Interviewer: What is the target?

Designer: UDP-glucose 4-epimerase from Trinickia, possibly just one domain. The site is a mostly helical surface mixing arginines with hydrophobic side chains, bordered by strands and a loop.

Interviewer: The target sequence is MALSGSIEGPGWHVSAHTASAPDGYACTVRVAHSGACGEFEHEFKHAVRHRVEREALLAALREGMMWIDHKMAQGFDF
The starting antibody Fv, numbered sequentially along each chain, is VH: QVQLVQSGAEVKKPGSSVKVSCKASGGSYRFFSYEYSWVRQAPGQGLEWMGGIFIVLRLTNYAQKFQGRVTITADESTSTAYMELSSLRSEDTAVYYCARDSGKGALGVWGQGTTVTVSS VL: DIQMTQSPSSVSTSVGDRVTITCRASQDIYDVLAWYQQKPGKAPKLLIYDADELDSGVPSRFSGSGSGTDFTLTISTLQPEDFATYYCQQTLSDNPTFGGGTKVDIK

Computed backbone of the complex, before any changes:
């Protein structure tokens, strides 16, 4: 069974969901931002596999939040 | 650098309840993206995992030994986790630690501990 | 629940000695095993995660090995500050249990 979770902030949203893989759990991350300069959405795979599903989800969410932080603070920084 | 600061020592009578707080500071909005655990240690004894909370999943897990007596909660607005233990007995006398997952599946950040003494 | 059996329960040893502590899981936990150091009156400190990965700032004299059910923490050349109690913990399951601990004392 897949796990999903999301975190909301001022004008942004990060969500993730897990999937089973031979060597653990993979996770897909979605990031979204809506503000005065427009909206964006982006989806990517969390590169690291985790043996523990809940760790995969939390790590993926943290990566999504880092992406939002860098995007909002510096525009094009990853 | 996140720090976990716990509430002060408590002296309790058998049959009562105790609620220990654990405030994360320096952690900004990342508080809810980590698992927080409660671990206790009776005098002269080893570490005993009691339970943990995954705030983002609104999921709590409890060790079977404490099921029904322990309640773990979190207040996201104050970045504070709580552990409440009810129906206290003398053998619940221990130091209670909160700890946070380091992002590596292990407890890398620990509070200073809260001594709870249960005596008549 | 997964039981973690740690041995020995204590060891008396000298500065400079090689110390080996073992931890056995009651079922396969792959490499999902952590080691902690605890000194009297202080909170535990993470040393090793995923069986063999040193946490940031941990001296290289500490090493971990093993997978499956049998795990080992080694201190290659014991230093005065290494006298402490060491705990293993499996973190695979929803009830991440600790071993009983190994006290490393000065001889």
């Amino acid at each position: 069974m897949a796990l999903s979770g999301s975190i909301e902030g001022p004008g942004w949203h990060v969500s993730a969901h897990t999937a089973s893989a031979p060597d653990g759990y993979a996770c897909t991350v979605r990031v979204a931002h809506s503000g005065a300069c427009g909206e964006f959405e982006h989806e990517f795979k969390h590169a690291v596999r985790h043996r523990v599903e809940r760790e995969a989800l939390l790590a993926a969410l943290r990566e999504g939040m880092m992406w939002i932080d860098h995007k909002m603070a510096q525009g094009f920084d990853f | 650098q996140v720090q976990l600061v716990q509430s002060g020592a408590e002296v309790k009578k058998p049959g009562s309840s105790v609620k220990v707080s654990c405030k994360a500071s320096g952690g900004s909005y990342r508080f809810f993206s980590y698992e927080y655990s409660w671990v206790r240690q009776a005098p002269g004894q080893g570490l005993e995992w009691m339970g943990g909370i995954f705030i983002v999943l609104r999921l709590t897990n409890y060790a079977q030994k404490f099921q029904g007596r322990v309640t773990i909660t979190a207040d996201e607005s104050t970045s504070t986790a709580y552990m409440e233990l009810s129906s206290l007995r003398s053998e619940d006398t221990a130091v209670y630690y909160c700890a946070r997952d380091s992002g590596k599946g292990a407890l890398g950040v620990w509070g200073q501990g809260t001594t709870v003494t249960v005596s008549s | 629940d997964i039981q973690m059996t740690q041995s020995p329960s204590s060891v008396s040893t000298s500065v400079g000695d090689r110390v080996t502590i073992t931890c056995r899981a009651s079922q396969d936990i792959y490499d999902v095993l952590a080691w902690y150091q605890q000194k009297p009156g202080k909170a535990p400190k993470l040393l090793i995660y995923d069986a063999d990965e040193l946490d940031s700032g941990v001296p290289s004299r500490f090493s971990g090995s093993g997978s499956g059910t049998d795990f080992t923490l080694t201190i290659s050349t014991l230093q005065p500050e290494d006298f402490a109690t060491y705990y293993c913990q499996q973190t695979l399951s929803d009830n991440p249990t600790f071993g009983g601990g190994t006290k490393v004392d000065i001889k």
How firm are your answers?

Designer: Structures and binding effects alike are a model's informed guesses, not measurements.

Interviewer: With the start as our reference, does heavy F54D+K104R reduce affinity?

Designer: Yes, predicted affinity decreases, and the mutant has no reliable placement. Heavy F54 in CDR-H2 lies against target R54 and L58, while heavy K104 has no lasting contact. Aspartate may suit that partly greasy spot poorly, but the mutations aren't separated.

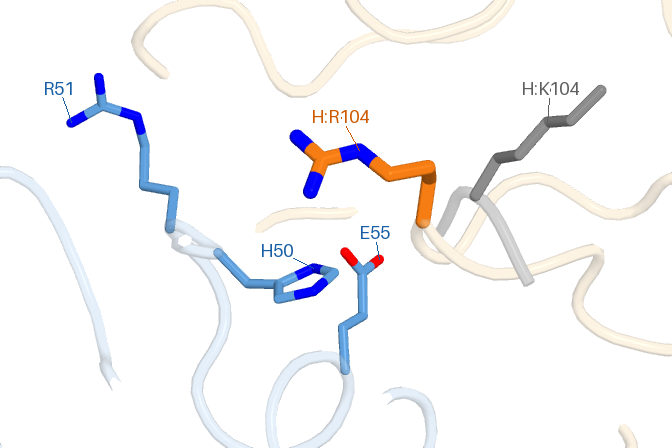
Heavy K104R overlaid on the reference pose near target H50, R51 and E55, with the old side chain gray, the new orange and the target blue. These views use one predicted model apiece and draw its polar contacts as dashes; the text counts only contacts that most of the models share.

Interviewer: True or false: light T91W binds less tightly than the reference.

Designer: True, as modelled. This CDR-L3 threonine only grazes target V52 and R54. Tryptophan may be too bulky there, though the mutant's pose is too uncertain to tell.

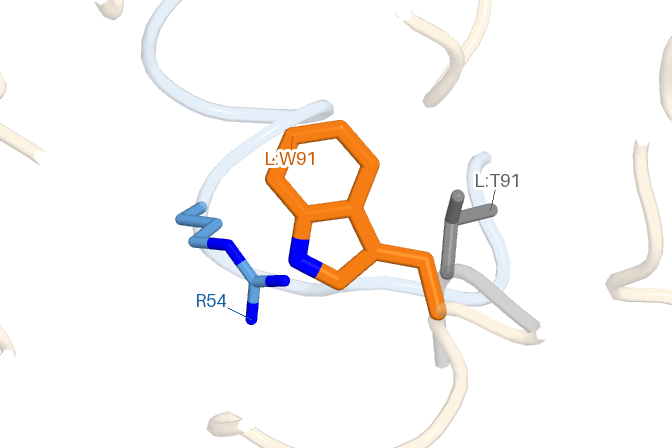
Light T91W overlaid on the reference pose beside target R54.

Interviewer: Is heavy G103R a help, a hindrance or neither?

Designer: A predicted hindrance, with no trustworthy pose. This CDR-H3 glycine sits just within reach of target R62, so another positive charge plausibly meets repulsion.

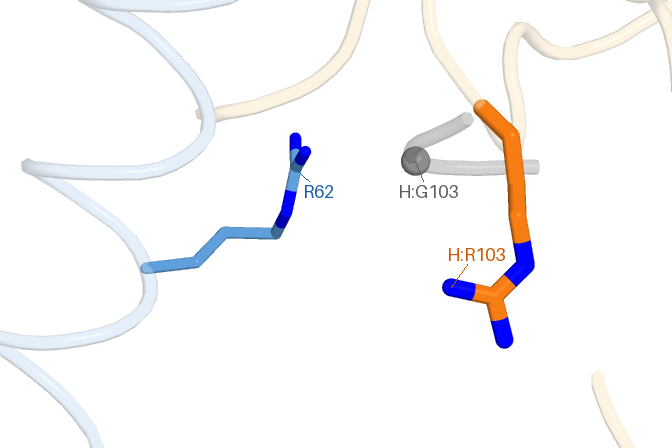
Heavy G103R overlaid on the reference pose beside target R62.

Interviewer: What happens with heavy G103D?

Designer: Predicted binding improves, and this becomes the reference. Aspartate forms a salt bridge with target R62, although light D94 loses its own with target R54. The contrast with arginine suggests that charge matters here.

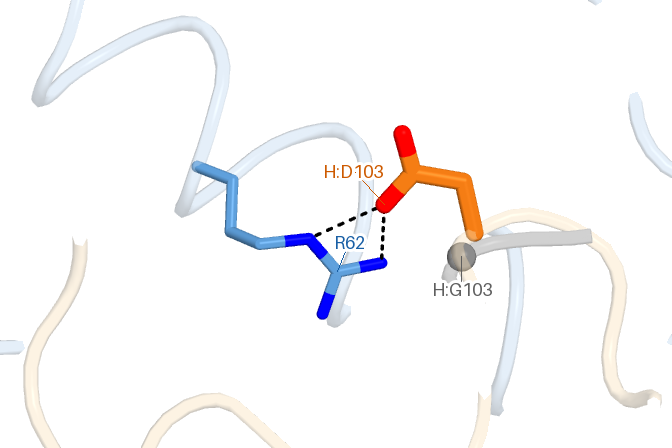
Heavy G103D beside target R62.

Interviewer: Does heavy S33L reduce affinity?

Designer: No, computed affinity increases, so we keep it. In CDR-H1, leucine retains serine's contact and backbone hydrogen bond with target R62, and also reaches target I7 and M65. Covering that hydrophobic patch probably helps. The bridge from light D94 to target R54 returns too.

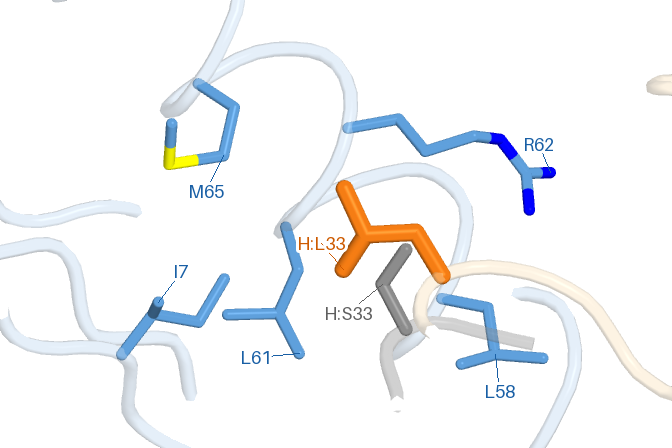
Heavy S33L among target I7, L58, L61, R62 and M65.

Interviewer: True or false: heavy Y29F+Y34H+D103N weakens binding.

Designer: False; predicted binding is roughly equal, and the reference stays. Without its hydroxyl, heavy 29 loses a hydrogen bond to target D69 and shifts from target M65 and M66 to R62 and M66. Heavy H34 still touches target R62. Heavy N103 gives up the salt bridge to that arginine, but heavy D101 takes it over, perhaps compensating. Heavy K104 and G105 also reach target H50 and E55, respectively.

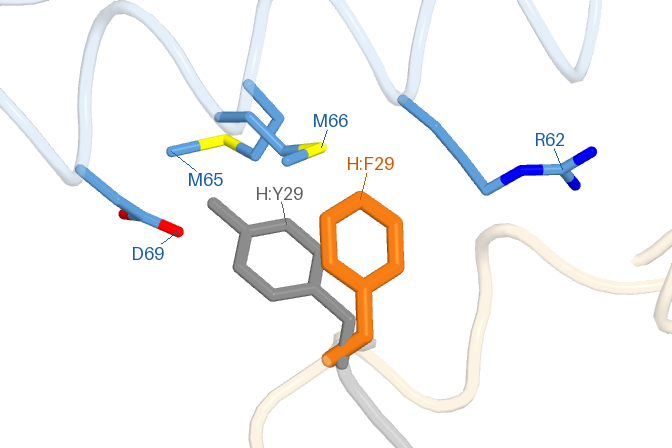
Heavy Y29F with target R62, M65, M66 and D69.

Interviewer: Your verdict on heavy Y34W?

Designer: Neither help nor hindrance in the model, so it isn't adopted. Both rings rest against target R62, and the larger finds no new partner.

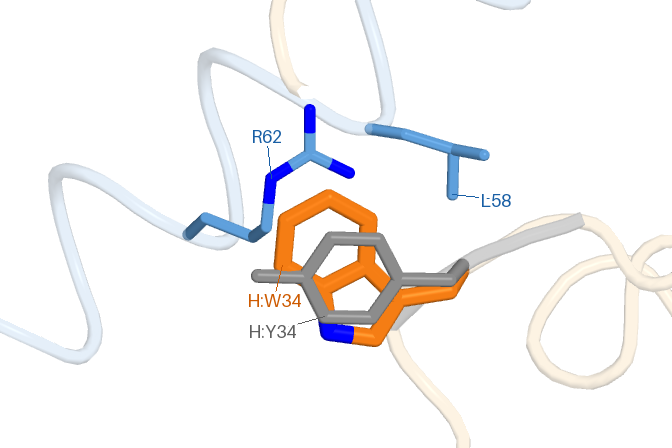
Heavy Y34W beside target L58 and R62.

Interviewer: What happens with heavy F32E+F54I?

Designer: Binding is expected to improve, and both join the reference. Heavy E32 touches target I7 as phenylalanine did, and heavy I54 still meets target R54 and L58, so a ring seems unnecessary at either position. Light T91 gains a backbone hydrogen bond to target R54. That might contribute, but neither mutation can be credited alone.

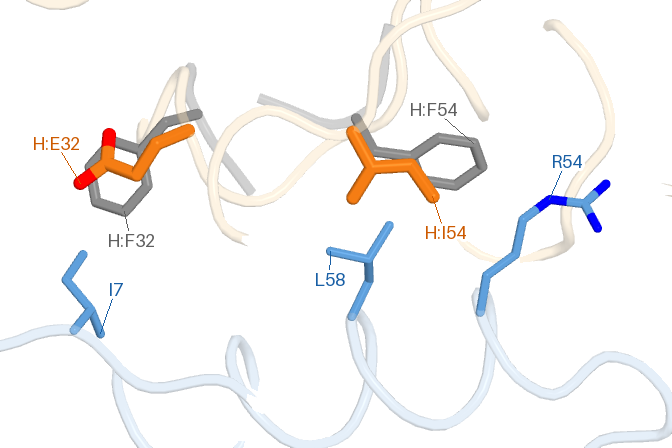
Heavy F54I and F32E with target I7, R54 and L58.

Interviewer: Does light T91S reduce affinity?

Designer: No, predicted affinity holds steady, and threonine stays. The hydrogen bond to target R54 uses the backbone, which serine supplies equally well.

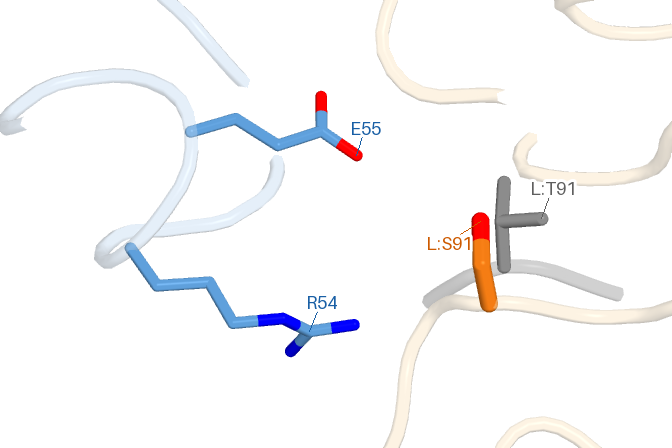
Light T91S near target R54 and E55.

Interviewer: True or false: heavy R30I+K104R binds less tightly.

Designer: False; modelled binding is about level, and neither is kept. Heavy I30 leans on target M65 as arginine did, and heavy 104 merely brushes target E55 either way. Heavy L33 loses touch with target M65. Since K104R is tolerated here, F54D looks the likelier cause of the earlier decline.

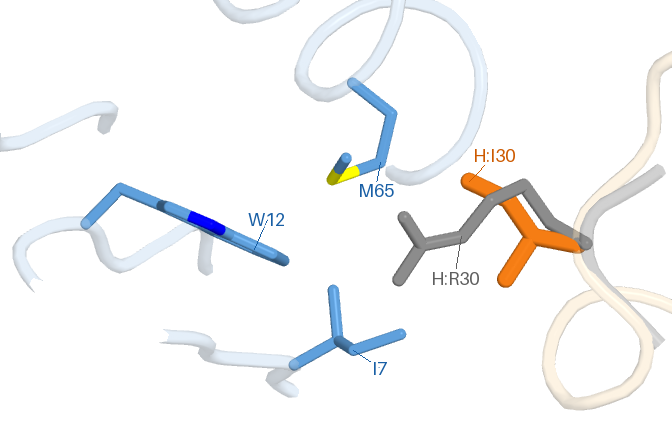
Heavy R30I near target I7, W12 and M65.

Interviewer: How do you judge heavy Y34W+L57I together with light P96F?

Designer: A predicted help, giving a new reference. Heavy W34 keeps contact with target R62, and heavy I57 with target L57. Light 96 in CDR-L3, previously without a consistent partner, now sets a ring against target R54. Aromatic faces suit arginine, and Y34W alone was neutral, so P96F is a tempting explanation, but it isn't isolated.

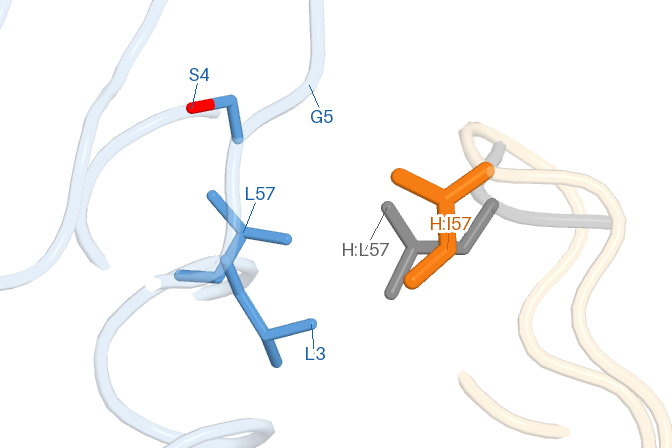
Heavy L57I near target L3, S4, G5 and L57.

Interviewer: What happens with heavy W34A+I54Q plus light Y30Q?

Designer: Predicted binding deteriorates sharply, so the reference stands. Heavy A34 leaves target R62 and only skims L58. Heavy Q54 keeps target R54 but loses L58. In CDR-L1, Q30 scarcely reaches target R51, which the tyrosine covered, and light V32 loses that arginine too. A salt bridge gained between light D31 and target R51 apparently cannot replace so much packing, though I can't divide the blame.

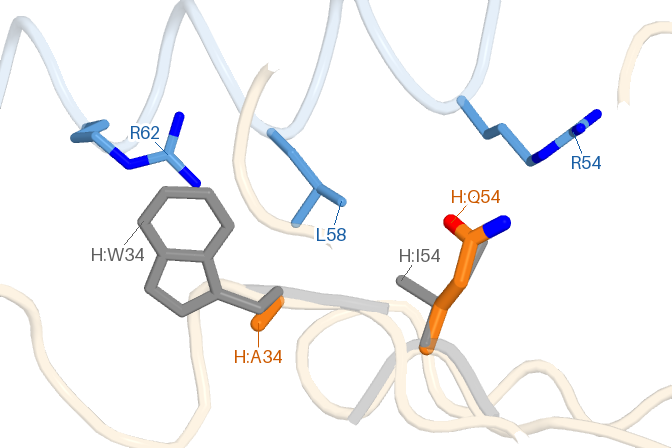
Heavy I54Q and W34A with target R54, L58 and R62.

Interviewer: Does heavy Y29F+R30H with light T91S reduce affinity?

Designer: No, computed affinity is steady, and nothing carries forward. Heavy 29 goes from grazing target R62 to lying across R62, M65 and M66. Heavy H30 keeps target M65, loses W12, and swaps the salt bridge to D69 for a hydrogen bond. Light S91 retains its backbone bond to target R54. Gains and losses may cancel.

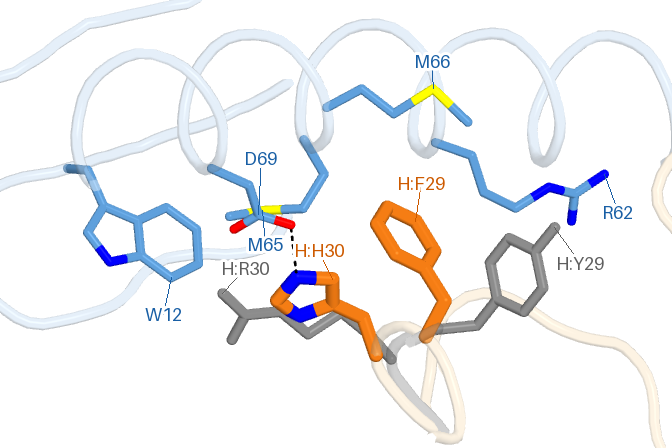
Heavy R30H and Y29F with target W12, R62, M65, M66 and D69.

Interviewer: True or false: heavy R30H alone weakens binding.

Designer: False; expected binding is roughly equal, and arginine stays. Histidine again misses target W12 but touches M65 and hydrogen bonds to D69. So the salt bridge seems dispensable, and F29 wasn't needed to offset its loss.

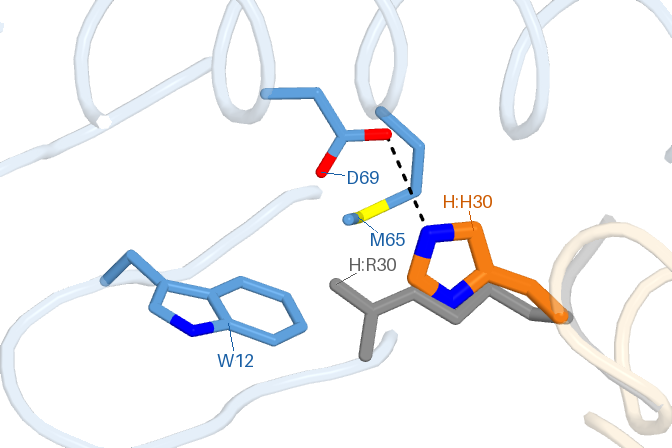
Heavy R30H beside target W12, M65 and D69.

Interviewer: Is heavy G108A a help or a hindrance?

Designer: Neither, by prediction, so glycine remains. Neither residue engages the target from this CDR-H3 position. Heavy Y29 gains contact with target M65 and hydrogen bonds to the backbone of M65 and M66, without evident benefit.

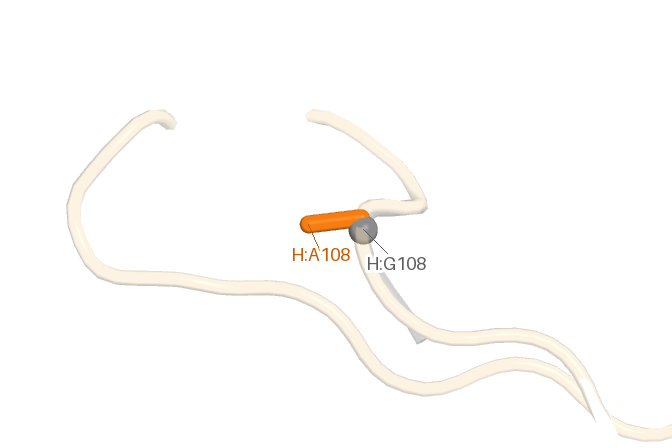
Heavy G108A, with no target residue close enough to draw.

Interviewer: What happens with heavy L33F?

Designer: Modelled binding deteriorates greatly, and leucine stays. Phenylalanine touches the same target residues, I7, L61, R62 and M65, and keeps the backbone bond to R62, so the contacts don't explain it. Perhaps serine underfills a space that leucine fits and a rigid ring crowds.

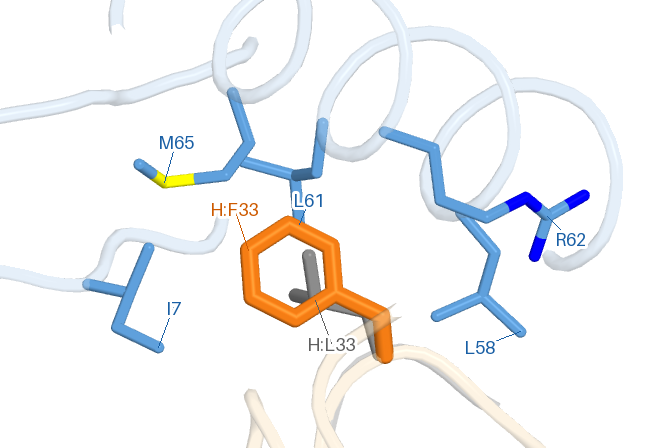
Heavy L33F among target I7, L58, L61, R62 and M65.

Interviewer: Which design comes out best?

Designer: The one with heavy F32E+S33L+Y34W+F54I+L57I+G103D and light P96F. It is predicted to bind far better than the start, with a confidently modelled interface.

Its sequences are VH: QVQLVQSGAEVKKPGSSVKVSCKASGGSYRFELWEYSWVRQAPGQGLEWMGGIIIVIRLTNYAQKFQGRVTITADESTSTAYMELSSLRSEDTAVYYCARDSDKGALGVWGQGTTVTVSS VL: DIQMTQSPSSVSTSVGDRVTITCRASQDIYDVLAWYQQKPGKAPKLLIYDADELDSGVPSRFSGSGSGTDFTLTISTLQPEDFATYYCQQTLSDNFTFGGGTKVDIK

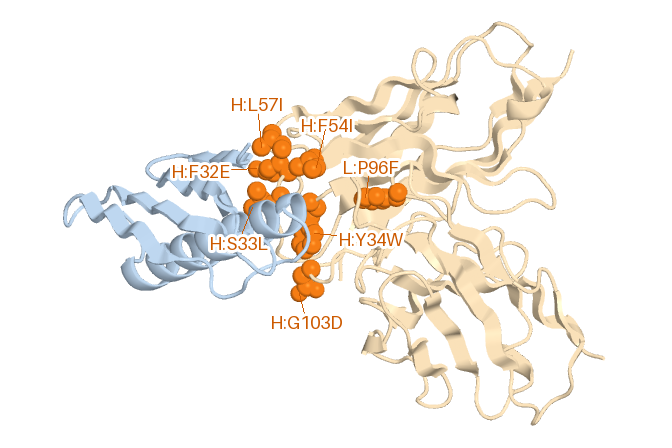
The final complex, target pale blue and binder pale orange, with side chains that differ from the start as orange spheres.

Interviewer: What does this target want from a binder?

Designer: The predictions favor hydrophobic cover alongside well-attended arginines. Leucine at heavy 33 suits the patch of target I7, L61 and M65, while aliphatic residues at heavy 54, 56 and 57 meet target L58, L61 and L57, respectively. Target R54 takes salt bridges from heavy E35 and light D94, backbone hydrogen bonds from light 91 to 93, and the ring of light F96. Rings at heavy 34 and light 30 cover target R62 and R51. Aspartate is favored over glycine at heavy 103, although its bridge to target R62 isn't among the final contacts. Heavy 29 and 30 are more forgiving.

The predictions argue against arginine at heavy 103, phenylalanine at heavy 33 and tryptophan at light 91. Less certainly, because these mutations come in combinations, they discourage polar residues at heavy 54 and stripping the rings from heavy 34 and light 30.